The starting design is a 122-residue nanobody that sits against helices and adjoining loops of a tetracyclin repressor-like C-terminal domain-containing protein from Nitrospirota.

Target: MLEFGLSDPLRRGCMMTNTVMELAPHEKDIALKVSGRLQMAEEGFFQLLTRAKQEGELAKNKDPRALARVLVTMMQGTIVMIKAGTPADAVRQTAEAALSILE

Starting nanobody: QVQLQESGGGLVQAGGSLRLSCAKSGRSLLNLKMGWFRQAPGKEREFVAAINLVTGRTNYADSVKGRFTILRDKGMNTAYLQMNSLEPEDTAVYYCAAGPSFRPGSDARIFWGQGTQVTVSS

Here is the predicted structure of the unmutated complex.
Amino acid sequence: MLEFGLSDPLRRGCMMTNTVMELAPHEKDIALKVSGRLQMAEEGFFQLLTRAKQEGELAKNKDPRALARVLVTMMQGTIVMIKAGTPADAVRQTAEAALSILE
Amino acid sequence: QVQLQESGGGLVQAGGSLRLSCAKSGRSLLNLKMGWFRQAPGKEREFVAAINLVTGRTNYADSVKGRFTILRDKGMNTAYLQMNSLEPEDTAVYYCAAGPSFRPGSDARIFWGQGTQVTVSS
């Protein structure tokens, strides 16, 4: 059950984060495939944020590329913290802080 | 473009309860918050309550804490304002709002509904 509009990317990112943490430093081919998936996620956020800026939903002083990179980074970091057993309330607070960069 | 339609307003006796609904149509991933504002005659529009559609976190004006509850549906297209223990001072036009931020100083766009009248009689 999804409570959030962005929760599907978080689910898919969990698997990708696990792979990056465990395998990418040791295998060139896997590192390239995982890097490609992270770049696709960044590009998806970038396109969404660029459209939001054009339509006035994102403030004019926001940089869609920089924000997309931060969002991918925060998504991956949040997934690591969930796997480490971080309490749900702390995870929610982290997600809220991360999303606040869009305000 | 996001459009908002309020419903559920009306006349109620002091001490009573009322539930407002706001239906959001149109899609935007950056309208991360929905909320309610109100405006009594001769006064400025004031914040009542907000909910973050992603995290579920709620915020309330001090004047309504403990009496009002903001809720969202699971589809994140409808916000509700449950108003209990209503007082004559709650009489106002209630406006639904949606956007990424309701903070002063943000130039991000806020979308507004047309408003629904709530009247609390003694």

Numbering is sequential along each chain, without an antibody scheme. In the binder's CDR1, Leu30 rests against target Ala52, Glu57 and Leu58, while Lys33 forms a salt bridge with target Glu103. CDR2 lies along target Arg92, Glu96 and Leu99, and CDR3 reaches target Gly56, Ala59 and Glu103.

Every structure and every gain, loss or tie here is computed, not measured. Each mutant edits the best binder so far, the incumbent, and is compared with it.

Q: Binder Asn52, in CDR2, only grazes target Glu96. What does arginine in its place do?

A: Predicted binding is improved, and this mutant becomes the incumbent. Arg52 lies against target Glu96 and Leu99 and forms salt bridges with Glu96 and Glu103. The longer side chain probably fills space that asparagine leaves empty, with a charge suited to its acidic neighbours.

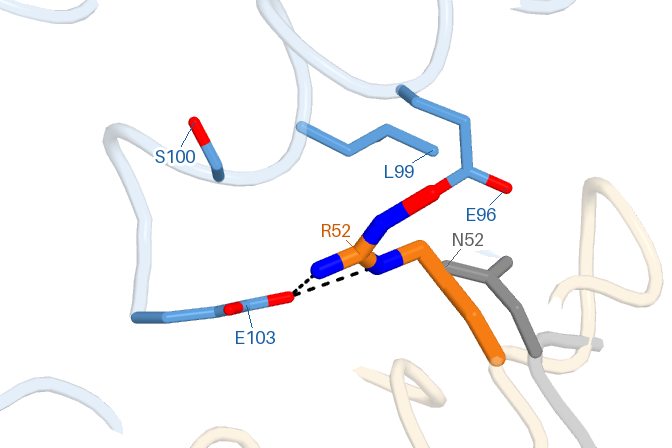
Arginine (orange) in place of Asn52 (gray), with target Glu96, Leu99 and Glu103 in blue. Dashes in these pictures mark polar contacts in a single prediction; the discussion ignores those that don't recur across predictions.

Q: Binder Leu30 touches target Ala52 and Leu58, and Arg52 pairs with target Glu96 and Glu103. What about glutamine in place of Leu30 and aspartate in place of Arg52?

A: This is a far poorer predicted binder, with no reliable pose. A polar group on a hydrophobic patch and an acid among acids are both plausible causes.

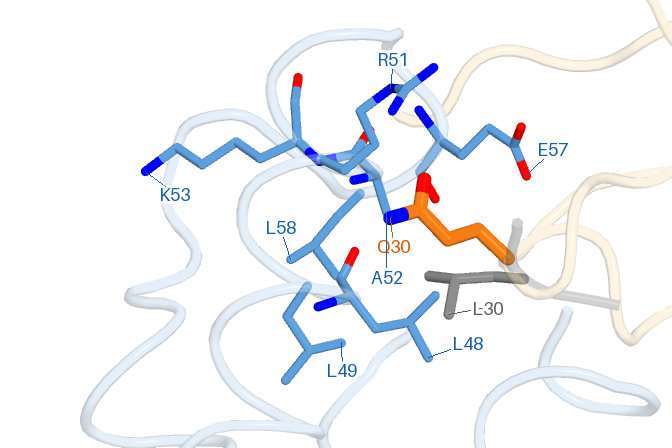
Glutamine in place of Leu30, overlaid on the earlier pose, with target Ala52, Glu57 and Leu58.

Q: Binder Asn31, in CDR1, hydrogen-bonds to target Glu3. How does valine in its place fare?

A: Predicted binding is essentially unchanged, and the incumbent stays. Val31 just brushes target Glu57, so the lost hydrogen bond seems to matter little.

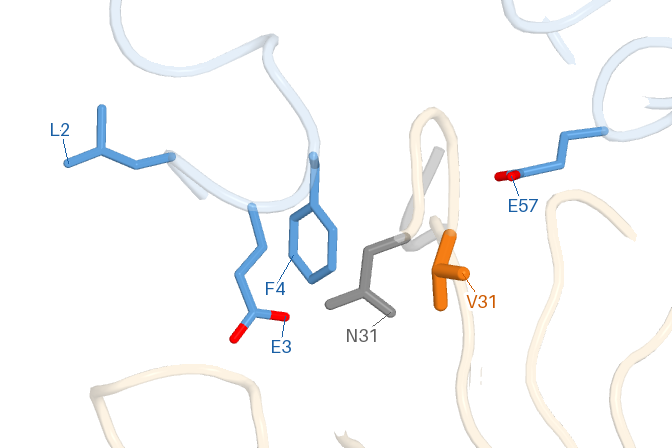
Valine in place of Asn31, with target Glu3 and Glu57.

Q: Binder Leu30 contacts target Ala52 and Leu58, while Ser106 in CDR3 hardly reaches target Ala59. What follows from methionine in place of Leu30 and phenylalanine in place of Ser106?

A: Predicted binding is greatly reduced, and the mutant cannot be placed with confidence. Either new side chain might fit badly, but their effects cannot be separated.

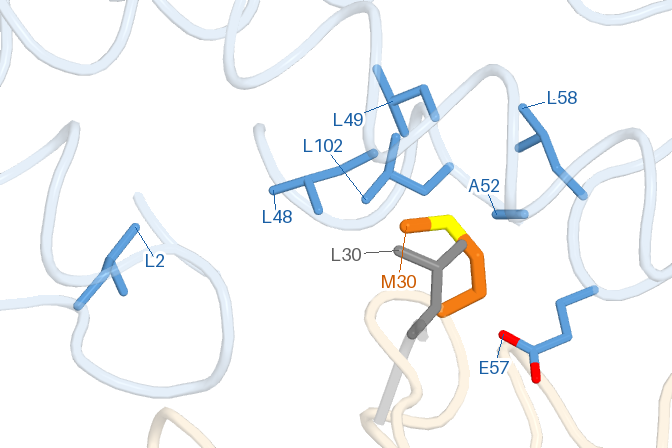
Methionine in place of Leu30, with target Leu48, Leu49, Ala52 and Leu58.

Q: Binder Arg57 in CDR2 leans on target Glu96, and Ala108 in CDR3 on target Ala59. What do serine in place of Arg57 and valine in place of Ala108 do?

A: The pair is predicted to be helpful and is carried forward. Ser57 hydrogen-bonds to target Glu96, and Val108 covers target Leu58 as well as Ala59, though binder Leu30 leaves Leu58. The polar bond, the added hydrophobic surface or both may be responsible.

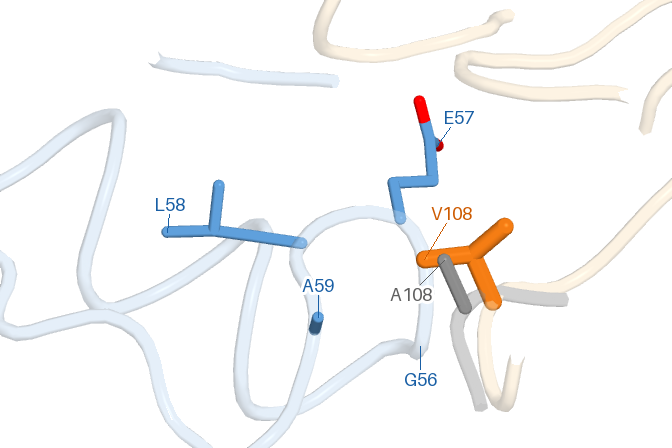
Valine in place of Ala108, with target Leu58 and Ala59.

Q: Binder Arg27 in CDR1 sits near the like-charged target Arg51, and Arg109 in CDR3 bonds backbone to backbone with target Gly56. What about glycine in place of Arg27 and lysine in place of Arg109?

A: The mutant is a poorer predicted binder. Lys109 keeps the backbone bond and Gly27 grazes target Glu57, but the pose shifts and binder Leu29 loses target Leu48, Arg51 and Glu55. Glycine may loosen CDR1 enough to outweigh any relief from repulsion.

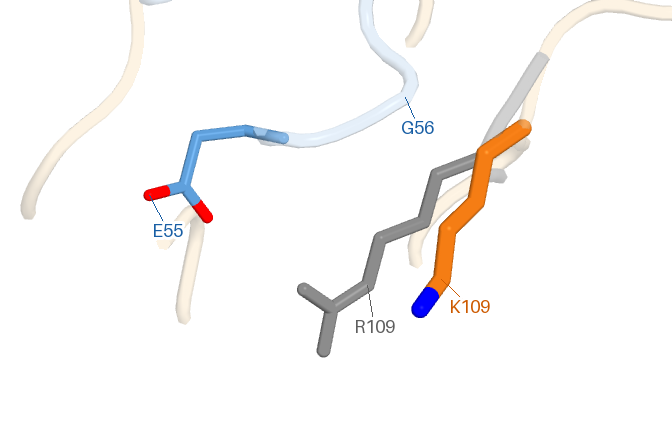
Lysine in place of Arg109, with target Glu55 and Gly56.

Q: At the same sites, beside target Arg51 and Gly56, how do lysine in place of Arg27 and tyrosine in place of Arg109 fare?

A: They are predicted to be very harmful, and no dependable pose emerges. Lysine preserves the charge, making the aromatic ring the more drastic change, but neither edit is tested alone.

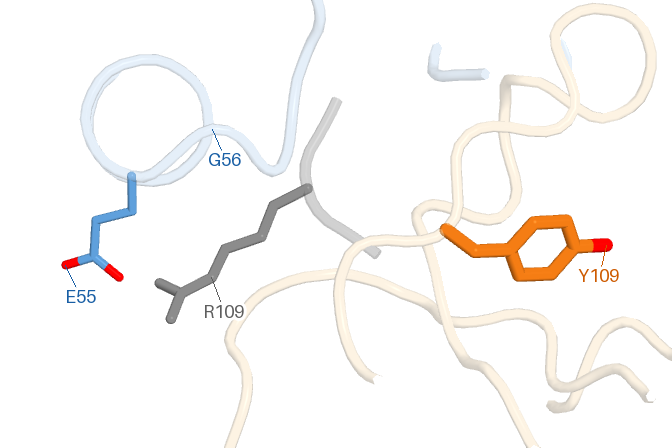
Tyrosine in place of Arg109, overlaid on the earlier pose, with target Glu55 and Gly56.

Q: Binder Leu30 now touches target Leu48, Ala52 and Glu57, while Arg52 meets target Leu99 and Glu103. What happens with isoleucine in place of Leu30 and serine in place of Arg52?

A: Predicted binding is sharply reduced. Ile30 retains leucine's contacts and adds target Leu58, whereas Ser52 loses both packing and salt bridge and scarcely reaches target Glu96. The short serine is the likelier cause.

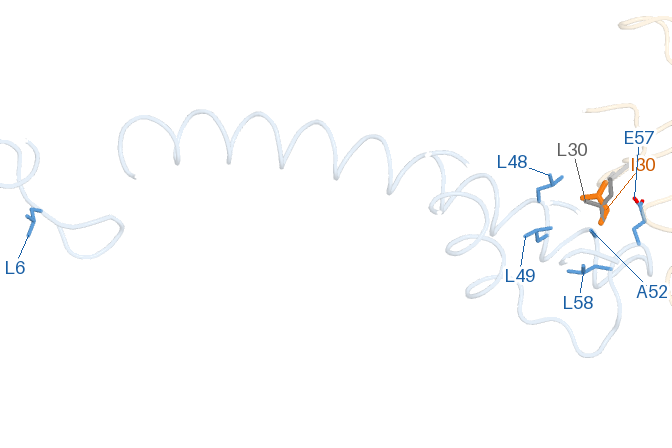
Isoleucine in place of Leu30, with target Leu48, Ala52, Glu57 and Leu58.

Q: With binder Arg52 still on target Leu99 and Glu103, and Arg109 on target Gly56, what do leucine in place of Arg52 and lysine in place of Arg109 do?

A: Together they are predicted to be harmless, but are not adopted. Leu52 presses against target Glu96, and Lys109 holds the backbone bond. This suggests that position 52 can do without a salt bridge if its side chain still packs against the helix.

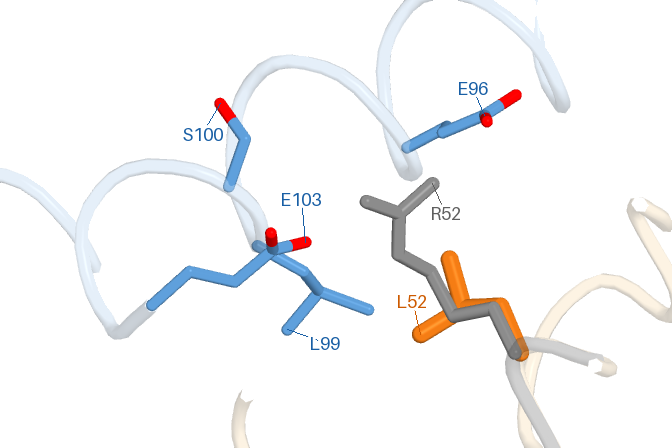
Leucine in place of Arg52, with target Glu96, Leu99 and Glu103.

Q: Binder Thr55 and Ser57, in CDR2, both hydrogen-bond to target Glu96. What about aspartate in place of Thr55 and alanine in place of Ser57?

A: The result is a much poorer predicted binder. Both bonds vanish, Asp55 puts a negative charge against target Glu96, and binder Val54 loses target Leu99. Trading hydrogen-bond donors for repulsion probably explains the drop.

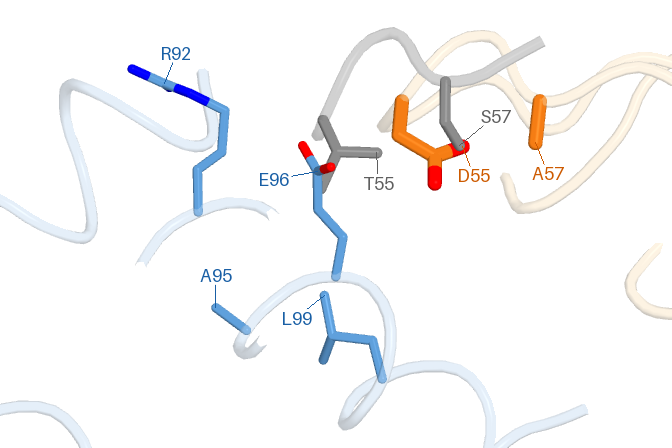
Aspartate in place of Thr55 and alanine in place of Ser57, with target Arg92, Glu96 and Leu99.

Q: Binder Arg109 rests on target Gly56 and bonds to its backbone. What does lysine in its place do alone?

A: Predicted binding is about the same, so the incumbent stands. Lys109 keeps that bond and adds one to the backbone of target Glu55. Its neutrality points to Gly27 as the source of the loss when those edits were paired.

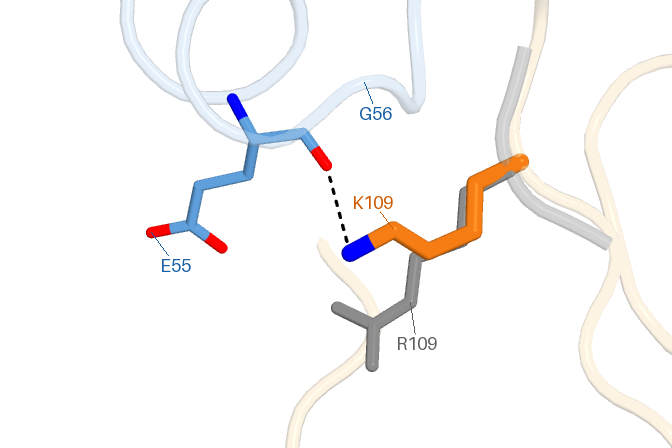
Lysine in place of Arg109, with target Glu55 and Gly56.

Q: Binder Pro100, in CDR3, contacts target Glu57. How does leucine in its place fare?

A: The edit is predicted to be neutral and is not kept. Leu100 reaches target Leu58 and Leu102, while binder Leu30 loses its packing against target Glu57. The new hydrophobic contacts bring no evident net gain.

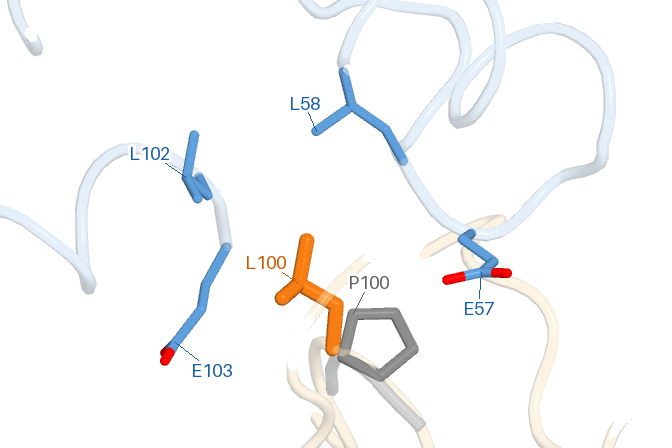
Leucine in place of Pro100, with target Glu57, Leu58 and Leu102.

Q: Binder Asn31 now only skims target Glu57, which Pro100 also touches. What do alanine in place of Asn31 and leucine in place of Pro100 do together?

A: This is a better predicted binder and the new incumbent. The Ala31 backbone hydrogen-bonds to target Glu57, and Leu100 meets target Leu58, Leu102 and Glu103. Binder Leu30 also gains target Leu49 and Leu58. Since Leu100 alone was neutral, alanine appears to contribute, by itself or by letting both loops settle onto the hydrophobic patch.

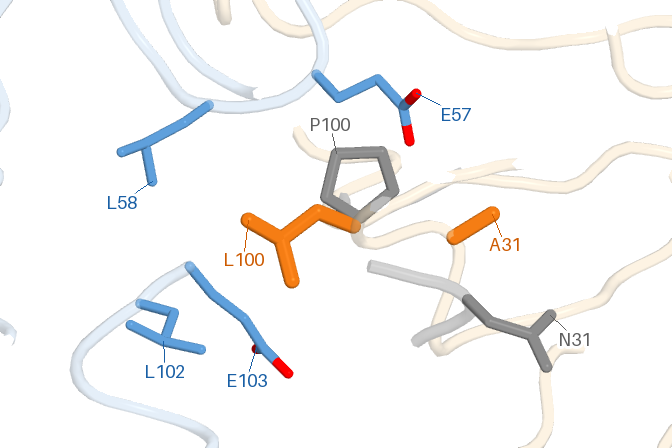
Leucine in place of Pro100 and alanine in place of Asn31, with target Glu57, Leu58, Leu102 and Glu103.

Q: In the binder's CDR3, Gly99 and Ile110 make no lasting target contact, while Arg109 holds target Gly56. What about alanine in place of Gly99 and lysines in place of Arg109 and Ile110?

A: Predicted binding is improved, and all three edits are carried forward. Ala99 and Lys110 stay off the target, Lys109 keeps the same contacts, and binder Arg52 regains target Leu99. The contacts at the edited sites do not explain the gain.

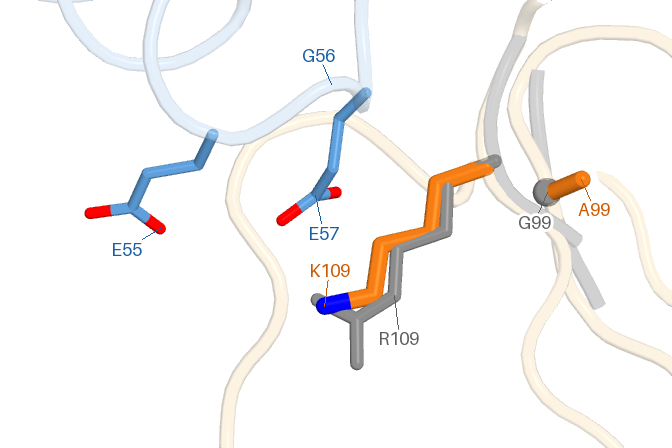
Lysine in place of Arg109 and alanine in place of Gly99, with target Glu55, Gly56 and Glu57.

Q: Binder Val108 sits against target Ala59. What does tyrosine in its place do?

A: It is predicted to be very harmful. Tyr108 touches target Leu58, Ala59 and Glu103 and bonds to the Glu103 backbone, but binder Asp107 loses its packing and hydrogen bond with target Lys60. The large ring probably gains its contacts by displacing its neighbour.

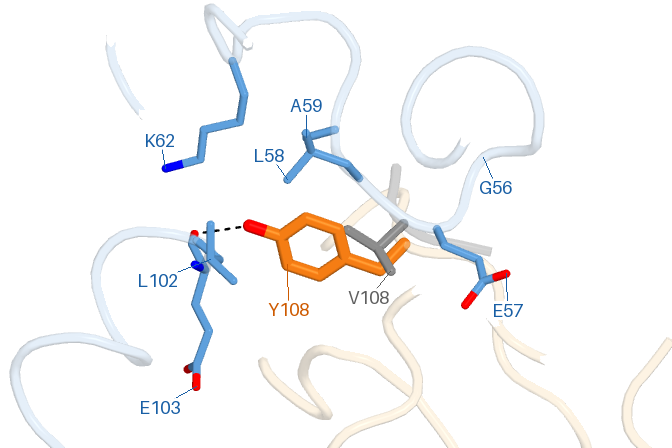
Tyrosine in place of Val108, with target Leu58, Ala59 and Glu103.

Q: Binder Arg52 bridges target Glu96 and Glu103, and Val108 touches target Ala59. What follows from asparagine in place of Arg52 and glycine in place of Val108?

A: Predicted binding is greatly reduced. Asn52 merely grazes target Glu96, Gly108 skims target Gly56 and Glu57, and binder Asp107 again loses target Lys60. Both replacements seem too small to maintain the packing, though their shares of the loss are unknown.

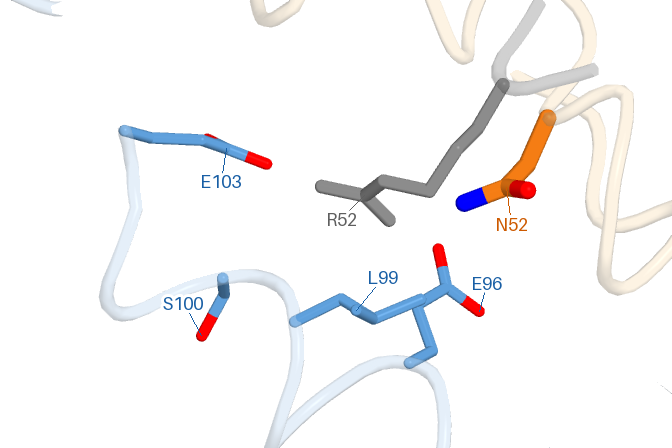
Asparagine in place of Arg52, with target Glu96, Leu99 and Glu103.

Q: Binder Lys33 forms a salt bridge with target Glu103. How does tyrosine in its place fare?

A: The mutant is a far poorer predicted binder. Tyr33 touches and hydrogen-bonds to target Glu103, but the charge pair is gone, as is the bond from binder Ala31 to target Glu57. A bulky neutral donor appears to be a poor substitute for lysine.

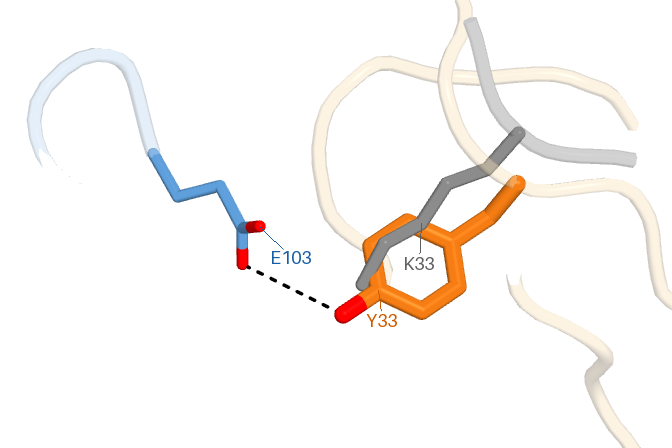
Tyrosine in place of Lys33, with target Glu103.

Q: Binder Leu32, in CDR1, hardly meets target Leu99, while Leu100 lies on target Leu58, Leu102 and Glu103. What about phenylalanine in place of Leu32 and aspartate in place of Leu100?

A: Predicted binding is severely reduced, leaving no trustworthy pose. Aspartate would set a negative charge among leucines and beside a glutamate, and phenylalanine may also disturb CDR1.

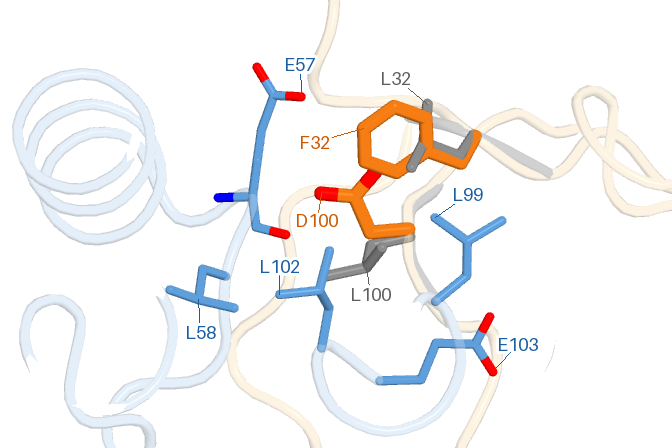
Aspartate in place of Leu100 and phenylalanine in place of Leu32, overlaid on the earlier pose, with target Leu58, Leu99, Leu102 and Glu103.

The best design overall carries Ala31, Arg52, Ser57, Ala99, Leu100, Val108, Lys109 and Lys110. It is a far better predicted binder than the start, and its interface is modelled with moderate confidence.

Final nanobody: QVQLQESGGGLVQAGGSLRLSCAKSGRSLLALKMGWFRQAPGKEREFVAAIRLVTGSTNYADSVKGRFTILRDKGMNTAYLQMNSLEPEDTAVYYCAAALSFRPGSDVKKFWGQGTQVTVSS

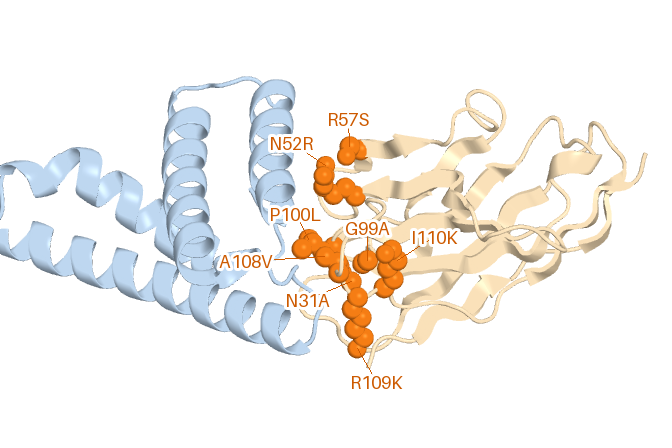
The final complex, with the target pale blue, the binder pale orange and side chains that differ from the start as orange spheres.

Around target Glu96 and Glu103, the predictions favor positive charge and hydrogen-bond donors: lysine at binder position 33, hydroxyls at 55 and 57, and a side chain at 52 that packs against the helix. Arginine serves there, although leucine is tolerated in a paired edit.

On the hydrophobic patch of target Leu49, Ala52, Leu58 and Leu102, they favor leucines at binder positions 30 and 100, together with alanine at 31 and with Leu29 packed alongside. The target loop from Gly56 to Lys60 is held largely by hydrogen bonds involving backbone, from binder positions 29 to 31, 107 and 109. It is best matched by a modest hydrophobic residue such as valine at binder position 108, and accepts arginine or lysine at 109.

The predictions disfavor tyrosine at binder positions 33 and 108. Less directly, combined edits argue against acids at 52, 55 or 100, short side chains at 52, and glycine at 27 or 108. Extra contacts at one site are no guarantee of better predicted binding, especially when neighbouring residues lose theirs.